The target, a cupin type-2 domain-containing protein, had this sequence: MIVRRVAEVQEEEITEEGAKGVKKRVLLGPEEGVPNFVMRYFTVSPGGVTPLHSHPWEHEIYILEGKGEVFCGGEREGVEEGAAVFIPPDVLHQIRNTGKSSLQLLCLIPLR

The starting binder was a nanobody of 121 residues: QVQLQESGGGLVQAGGSLRLSCAASGTTFSINTMGWYRQAPGKEREFVAAIGSGGDTEYADSVKGRFTISRDNAKNTVYLQMNSLKPEDTAVYYCAVQEYRDYDYGDDYYWGQGTQVTVSS

Predicted starting complex, target first:
């Protein structure tokens, strides 16, 4: 059994083109021996945005705190604490912080 | 090695049209996001349009309704049809590919050399 607390995990700033104010933590990944999926923790500052991109795998996202807008496949949906989001493979997506405080979320992707 | 070659830029009158092309090699084109960005003198590079591997599209607000991005996976080519051009569209236009590297890193961006678009009033 492995238990990691968010404060124990190294935070990395996302500097990818189009991203603004985004930090990532890999809470549980290959280094912890996970076999099927990776659990990542994201913090998006007010006015921040994740990269606009698509991949051949899905995202499963849970909003821990704050308010945002999810762009996915030409659709836009407001999300808040307690929202669960499924983003299909191969679809353009981006998450924007639409609130005045930090937007915090968990993001699961398949291990590749 | 990823290589991107833009073409189709030039000088055009306001209200005119141009079609940009970008041929890609050295990447698995069909699974990657393709995009167009632009940079005017003294300004930061800005997003123009993107097309996902599944064919869905997104545009900057400033170009919605005027520009159309499309892709031809058989030719490894992405296009930008630019209609109703304005002087403020004057910039160097860059083709980009976003390649997924790893869950630990963001996507890698690869850029072409750019093609100049000049819109005169």
């Amino acid at each position: 059994m492995i238990v990691r607390r968010v404060a124990e995990v190294q935070e990395e700033e996302i500097t990818e083109e189009g991203a603004k104010g985004v930090k990532k933590r890999v809470l549980l990944g290959p280094e912890e021996g996970v076999p099927n999926f990776v659990m990542r923790y994201f913090t998006v500052s007010p006015g921040g945005v994740t990269p606009l991109h698509s991949h051949p795998w899905e995202h499963e996202i849970y909003i821990l705190e704050g308010k945002g807008e999810v762009f996915c496949g030409g659709e836009r949906e407001g999300v808040e604490e307690g929202a669960a989001v499924f983003i299909p493979p191969d679809v353009l997506h981006q998450i924007r912080n639409t609130g005045k405080s930090s937007l915090q979320l968990l993001c699961l992707i398949p291990l590749r | 090695q990823v290589q991107l070659q833009e073409s189709g830029g030039g000088l055009v009158q306001a209200g005119g049209s141009l079609r940009l092309s970008c041929a890609a090699s050295g990447t698995t084109f069909s699974i990657n996001t393709m995009g167009w960005y632009r940079q005017a003198p003294g300004k930061e590079r800005e997003f123009v349009a993107a097309i996902g591997s599944g064919g869905d599209t997104e545009y900057a607000d400033s170009v919605k309704g005027r520009f159309t991005i499309s892709r031809d996976n058989a030719k490894n080519t992405v296009y930008l049809q630019m209609n109703s051009l304005k002087p403020e569209d004057t910039a160097v236009y860059y083709c980009a590919v976003q390649e997924y590297r790893d869950y630990d890193y963001g996507d890698d961006y690869y850029w072409g050399q750019g093609t100049q678009v000049t819109v005169s009033s």

The site lay mostly in target loops: E16 and E17, the stretch from P51 to W57, G73 and G74, D90 to L92, and L111 and R112. Strands contributed F71, R76, I109 and P110. The nanobody met this surface with all three CDRs and part of its framework. Both chains are numbered sequentially, without an antibody numbering scheme.

Nothing was tested at the bench, so every structure and outcome here is a computed prediction. Each variant was compared with its parent, the best design up to that point.

The first variant changed S to A at position 53 in CDR2, and Q to W at 98 and D to T at 107 in CDR3. It came out behind in the prediction, with no dependable binding geometry. In the parent, all three had made hydrogen bonds: binder S53 to target S54 and D90, Q98 to the target L52 backbone, and D107 to target E16 and H53. Losing polar anchors may have mattered, but no single change could be blamed.

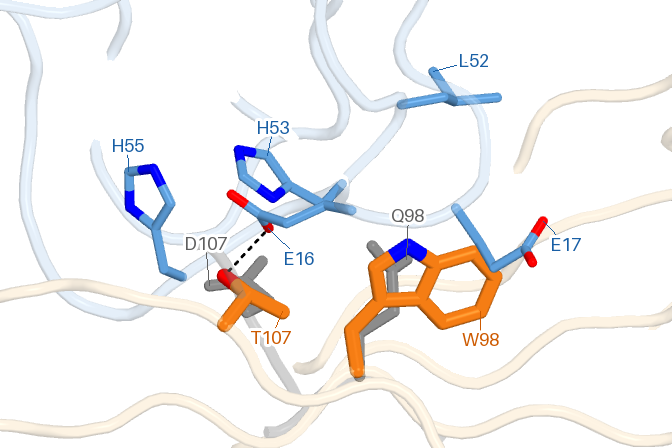
D to T at position 107 and Q to W at position 98 near target E16, L52 and H53, with old side chains gray, new ones orange and target residues blue. The close-ups each come from a single predicted structure, whose polar contacts are dashed; the description keeps to bonds found in a majority of the models.

With E to G at position 58 in CDR2, Y to W at 100 in CDR3 and D to N at 107, the modelled interface improved. Binder W100 kept the tyrosine's contacts with target H55 and W57 and added P56. N107 removed a negative charge beside target E16 and hydrogen-bonded to the target S54 backbone. G58 gave up a salt bridge to target R76, while binder D104 gained bridges to target K24 and R40. The broader ring and reduced repulsion plausibly helped, though neither was isolated. This variant became the parent.

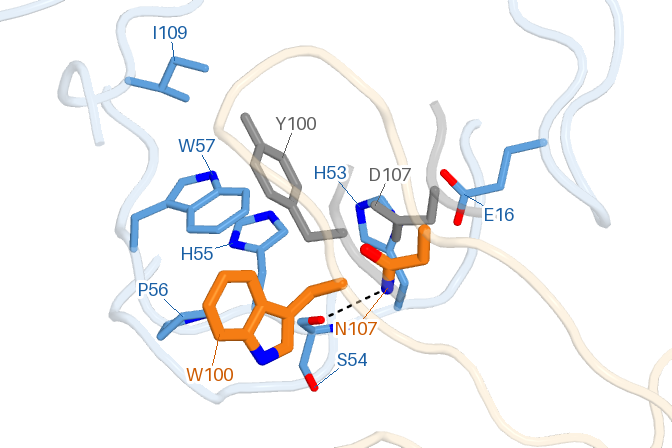
D to N at position 107 and Y to W at position 100, with target E16, H53 and S54 to W57.

Changing T to I at position 33 in CDR1, with G to R at 52 and S to D at 53 in CDR2, was predicted to destabilize the complex greatly. The binder could not be placed reliably. Isoleucine lacked the hydroxyl that binder T33 had offered target S54. Arginine may also have crowded target L92, and the new aspartate may have repelled target D90.

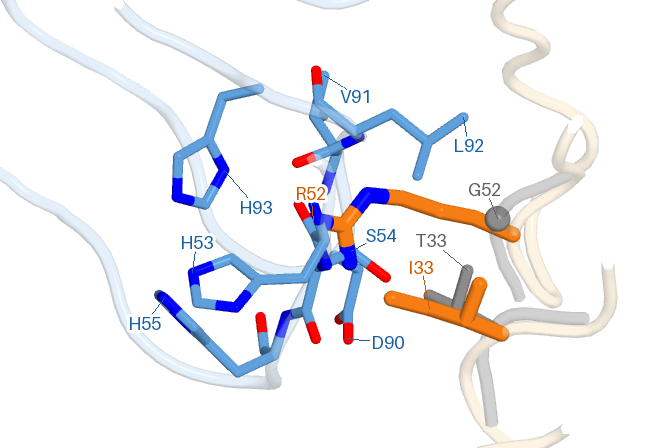
T to I at position 33 and G to R at position 52, laid onto the parent's pose near target S54, D90 and L92.

N to K at position 107 came out far behind in the prediction, and its docking was uncertain. Binder N107 had rested against target H53 and hydrogen-bonded to E16 and S54. Lysine might have seemed a natural partner for the acidic E16, but its charge may have been hard to accommodate beside the histidine.

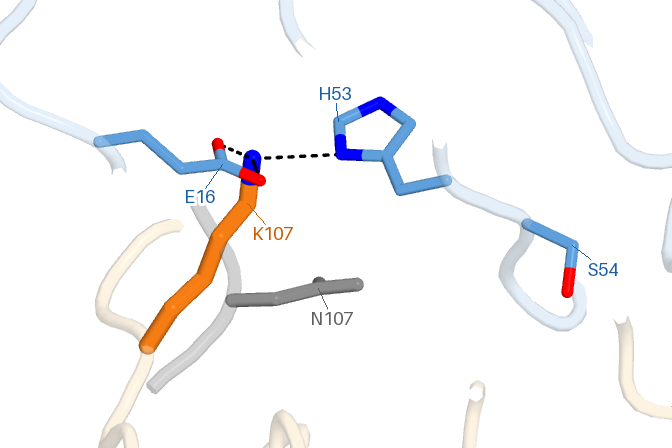
N to K at position 107, with target E16, H53 and S54.

The modelled interface deteriorated sharply with D to N at position 56 in CDR2 and Q to E at 98. No trustworthy arrangement emerged. Binder D56 had hydrogen-bonded to the target L92 backbone, and Q98 to that of L52. Both changes preserved shape but altered charge and hydrogen bonding: glutamate, for instance, cannot normally donate to a backbone carbonyl.

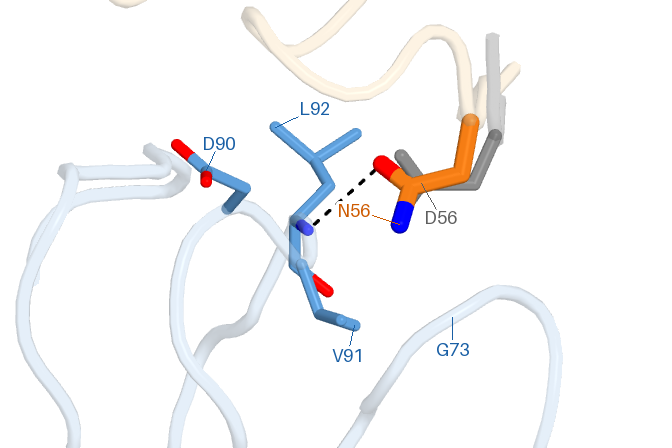
D to N at position 56, with target G73 and D90 to L92.

Another variant combined D to G at position 56, Q to N at 98 and G to N at 106 in CDR3. It fell far behind in the prediction, without a credible docked structure. Glycine removed the side chain that had lain against target G73, V91 and L92, and N98 may have been too short to reach target L52. Binder G106 had only skimmed target E16.

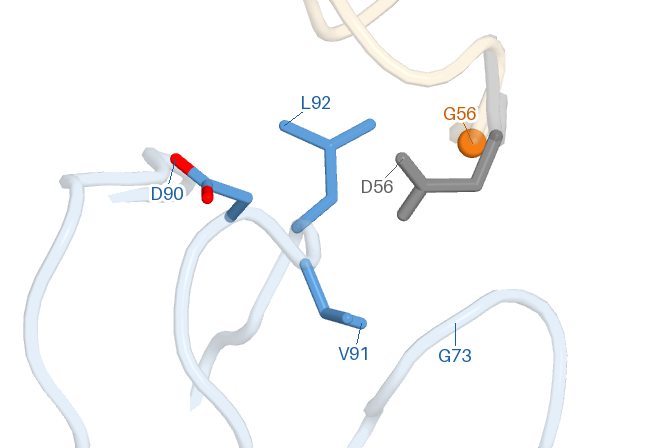
D to G at position 56, laid onto the parent's pose beside target G73, V91 and L92.

Y to L at position 109 in CDR3 was predicted to destabilize the complex. The tyrosine had lain across target E16 and E17 and hydrogen-bonded to both, whereas leucine kept only contact with E17. The salt bridge from binder R45 to target E17 also went, and backbone hydrogen bonds regained in CDR2 did not compensate. This acidic loop seemed to suit a ring bearing a hydroxyl.

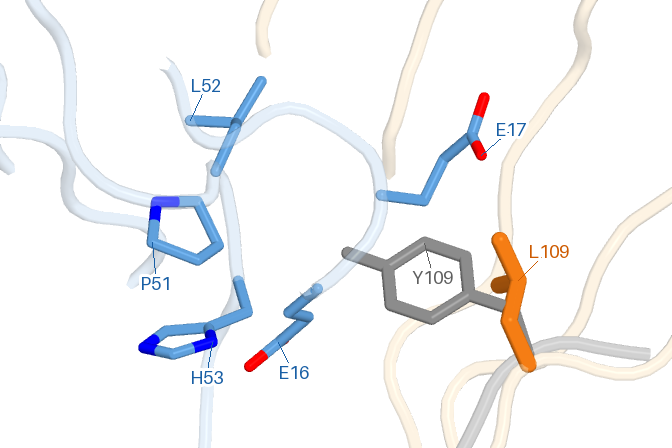
Y to L at position 109, with target E16, E17 and P51 to H53.

After Q to H at position 98, the modelled interface deteriorated. Histidine only grazed target L52 and H53, losing the glutamine's backbone hydrogen bond, and binder N107 lost its bond to target S54. The stiffer ring probably could not place a donor where the flexible amide had.

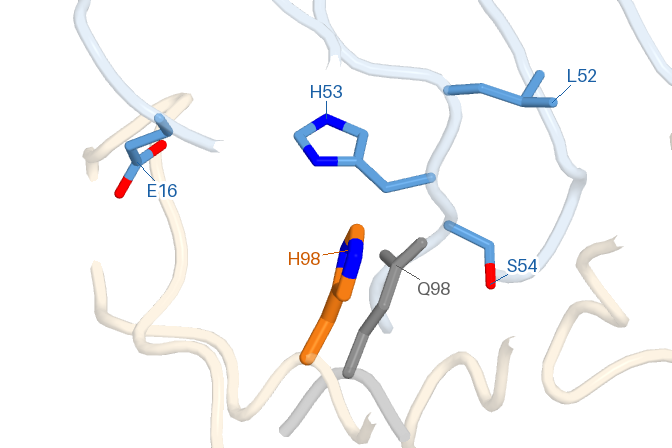
Q to H at position 98, with target E16 and L52 to S54.

D to Y at position 56 came out behind in the prediction. Tyrosine still touched target G73 and V91 but lost both the contact with L92 and the hydrogen bond to its backbone. A compact acceptor apparently fitted better than a large ring.

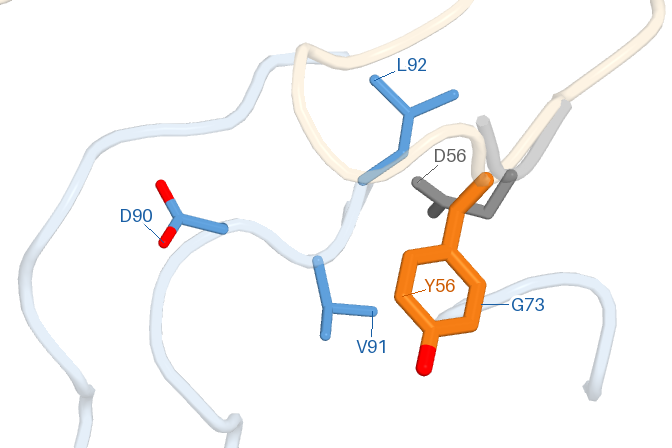
D to Y at position 56, with target G73, V91 and L92.

Pairing G to R at position 52 with Y to M at 109 was predicted to destabilize the complex severely, and the binding mode was unresolved. Methionine could not reproduce the tyrosine's hydrogen bonds to target E16 and E17, and arginine again put bulk near target S54 and L92. Either could have been responsible.

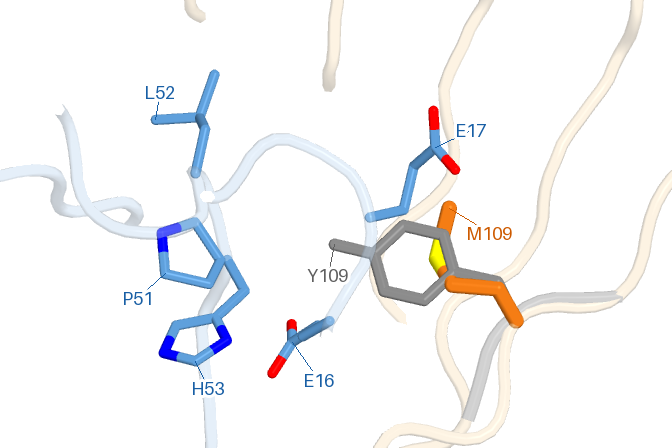
Y to M at position 109, laid onto the parent's pose near target E16 and E17.

G to I at position 54 in CDR2 with D to E at 102 in CDR3 came out ahead in the prediction. Binder I54 reached the hydrophobic target V91, and E102 formed a salt bridge with target R112, which the aspartate had scarcely met. CDR3 contacts also shifted: binder Y103 left target P30, V38 and I109, while Y105 settled against W57 and I109 and hydrogen-bonded to the P110 backbone. The credit could not be divided, and both changes passed into the new parent.

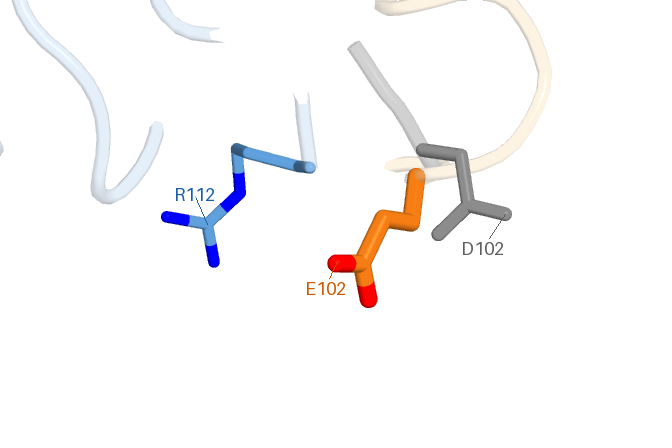
D to E at position 102, with target R112.

With Y to K at position 109, the modelled interface deteriorated greatly. Despite its complementary charge, lysine hardly met target E17, and the hydrogen bonds from binder Q98 and N107 to target L52 and S54 disappeared. The tyrosine ring may have supported neighbouring contacts as well as its own.

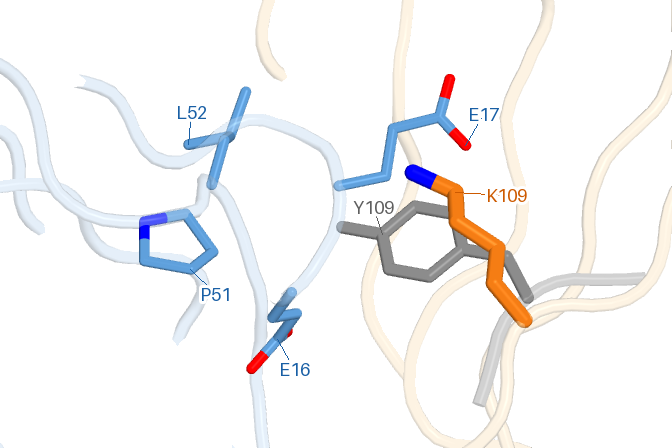
Y to K at position 109, with target E16, E17, P51 and L52.

A variant with W to Q at position 100 and R to A at 101 in CDR3 landed far behind in the prediction. Glutamine kept contact with target P56 but lost W57, and binder E102 lost its salt bridge to target R112. Binder R101 had only brushed W57 and alanine made no lasting contact, so the missing ring was the likelier cause, although the arginine may have shaped the loop.

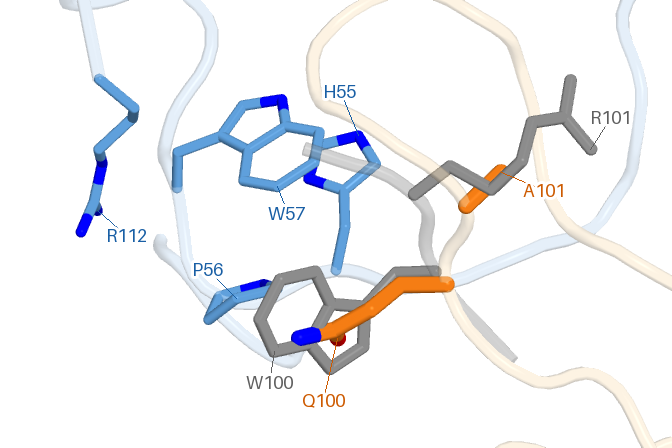
W to Q at position 100 and R to A at position 101, with target H55 to W57 and R112.

N to M at position 107 was predicted to stabilize the complex. The hydrogen bonds to target E16 and S54 went, and methionine instead nestled against E16 and H53. Given the result with lysine, the gain probably came from uncharged, flexible packing rather than length alone. This variant took over as parent.

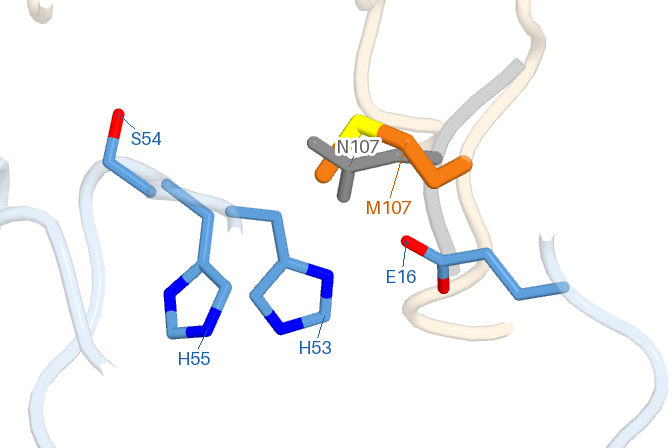
N to M at position 107, with target E16 and H53 to H55.

E to D at position 102 with M to T at 107 left the modelled interface about level, and the parent was retained. Binder D102 kept the salt bridge to target R112, while T107 touched target E16 but not H53. Either acid could evidently reach R112 in this background, which argued against crediting the earlier gain simply to glutamate's length.

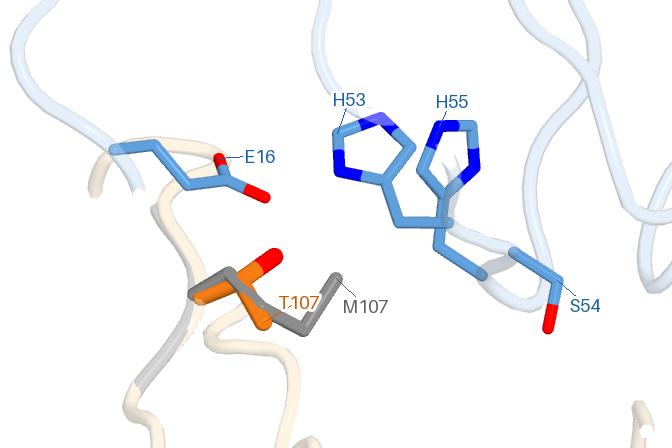
M to T at position 107, with target E16 and H53 to H55.

S to N at position 53 with Y to G at 105 in CDR3 was predicted to destabilize the complex strongly. Binder position 53 remained marginal to target D90. Glycine, however, lost the tyrosine's contacts with target I109 and R112, most of that with W57, and its hydrogen bonds to the P110 and R112 backbone. Binder I54 also left target V91. Removing the ring probably did most of the damage.

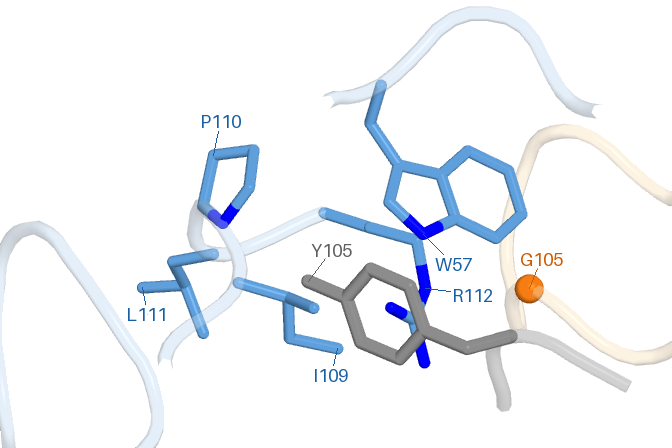
Y to G at position 105, with target W57 and I109 to R112.

G to N at position 52 came out behind in the prediction. Asparagine hydrogen-bonded to target S54 and D90 and touched L92, where glycine had done little. Yet binder T33 lost its bond to target S54, and binder I54 lost target V91. The new side chain seemingly displaced more useful contacts than it supplied.

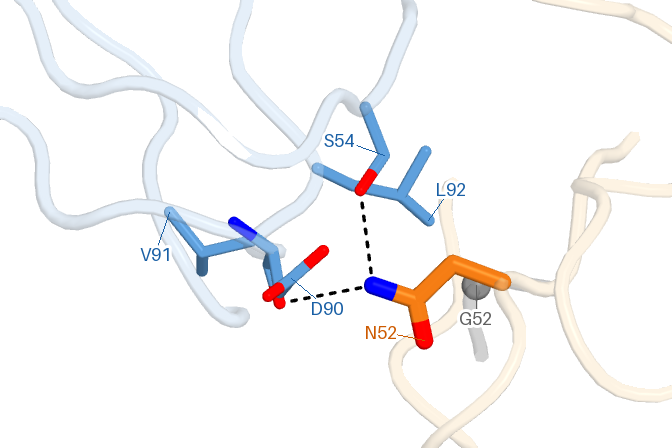
G to N at position 52, with target S54 and D90 to L92.

The best design overall was the variant that introduced M107: QVQLQESGGGLVQAGGSLRLSCAASGTTFSINTMGWYRQAPGKEREFVAAIGSIGDTGYADSVKGRFTISRDNAKNTVYLQMNSLKPEDTAVYYCAVQEWREYDYGMDYYWGQGTQVTVSS

It carried G to I at position 54, E to G at 58, Y to W at 100, D to E at 102 and D to M at 107. It came out far ahead of the start in the prediction, with a confidently modelled interface.

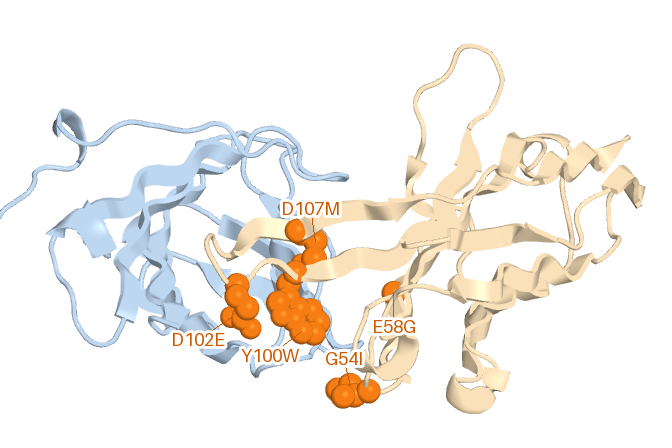
The whole final complex, with the target pale blue, the binder pale orange and side chains that differ from the start as orange spheres.

Against this target, the predictions favored aromatic side chains in CDR3: W100 over target H55 to W57, Y105 against target W57 and I109 to R112, and Y109 across target E16 and E17. They favored keeping well-placed hydrogen bonds, from binder Q98 and D56 to the backbone of target L52 and L92, and from binder T33 to target S54. Position 107 did best uncharged, with methionine against target E16 and H53. An acid at 102 facing target R112 and a hydrophobic residue at 54 facing target V91 also belonged to the favored design, though neither was tested alone. Framework Y37, R45 and W111 met target E17, and F47 met target L52. The predictions disfavored bulk at binder position 52, replacing Q98 or D56, stripping away the aromatic rings, and placing lysine at 107 or 109 merely because the nearby target loop was acidic.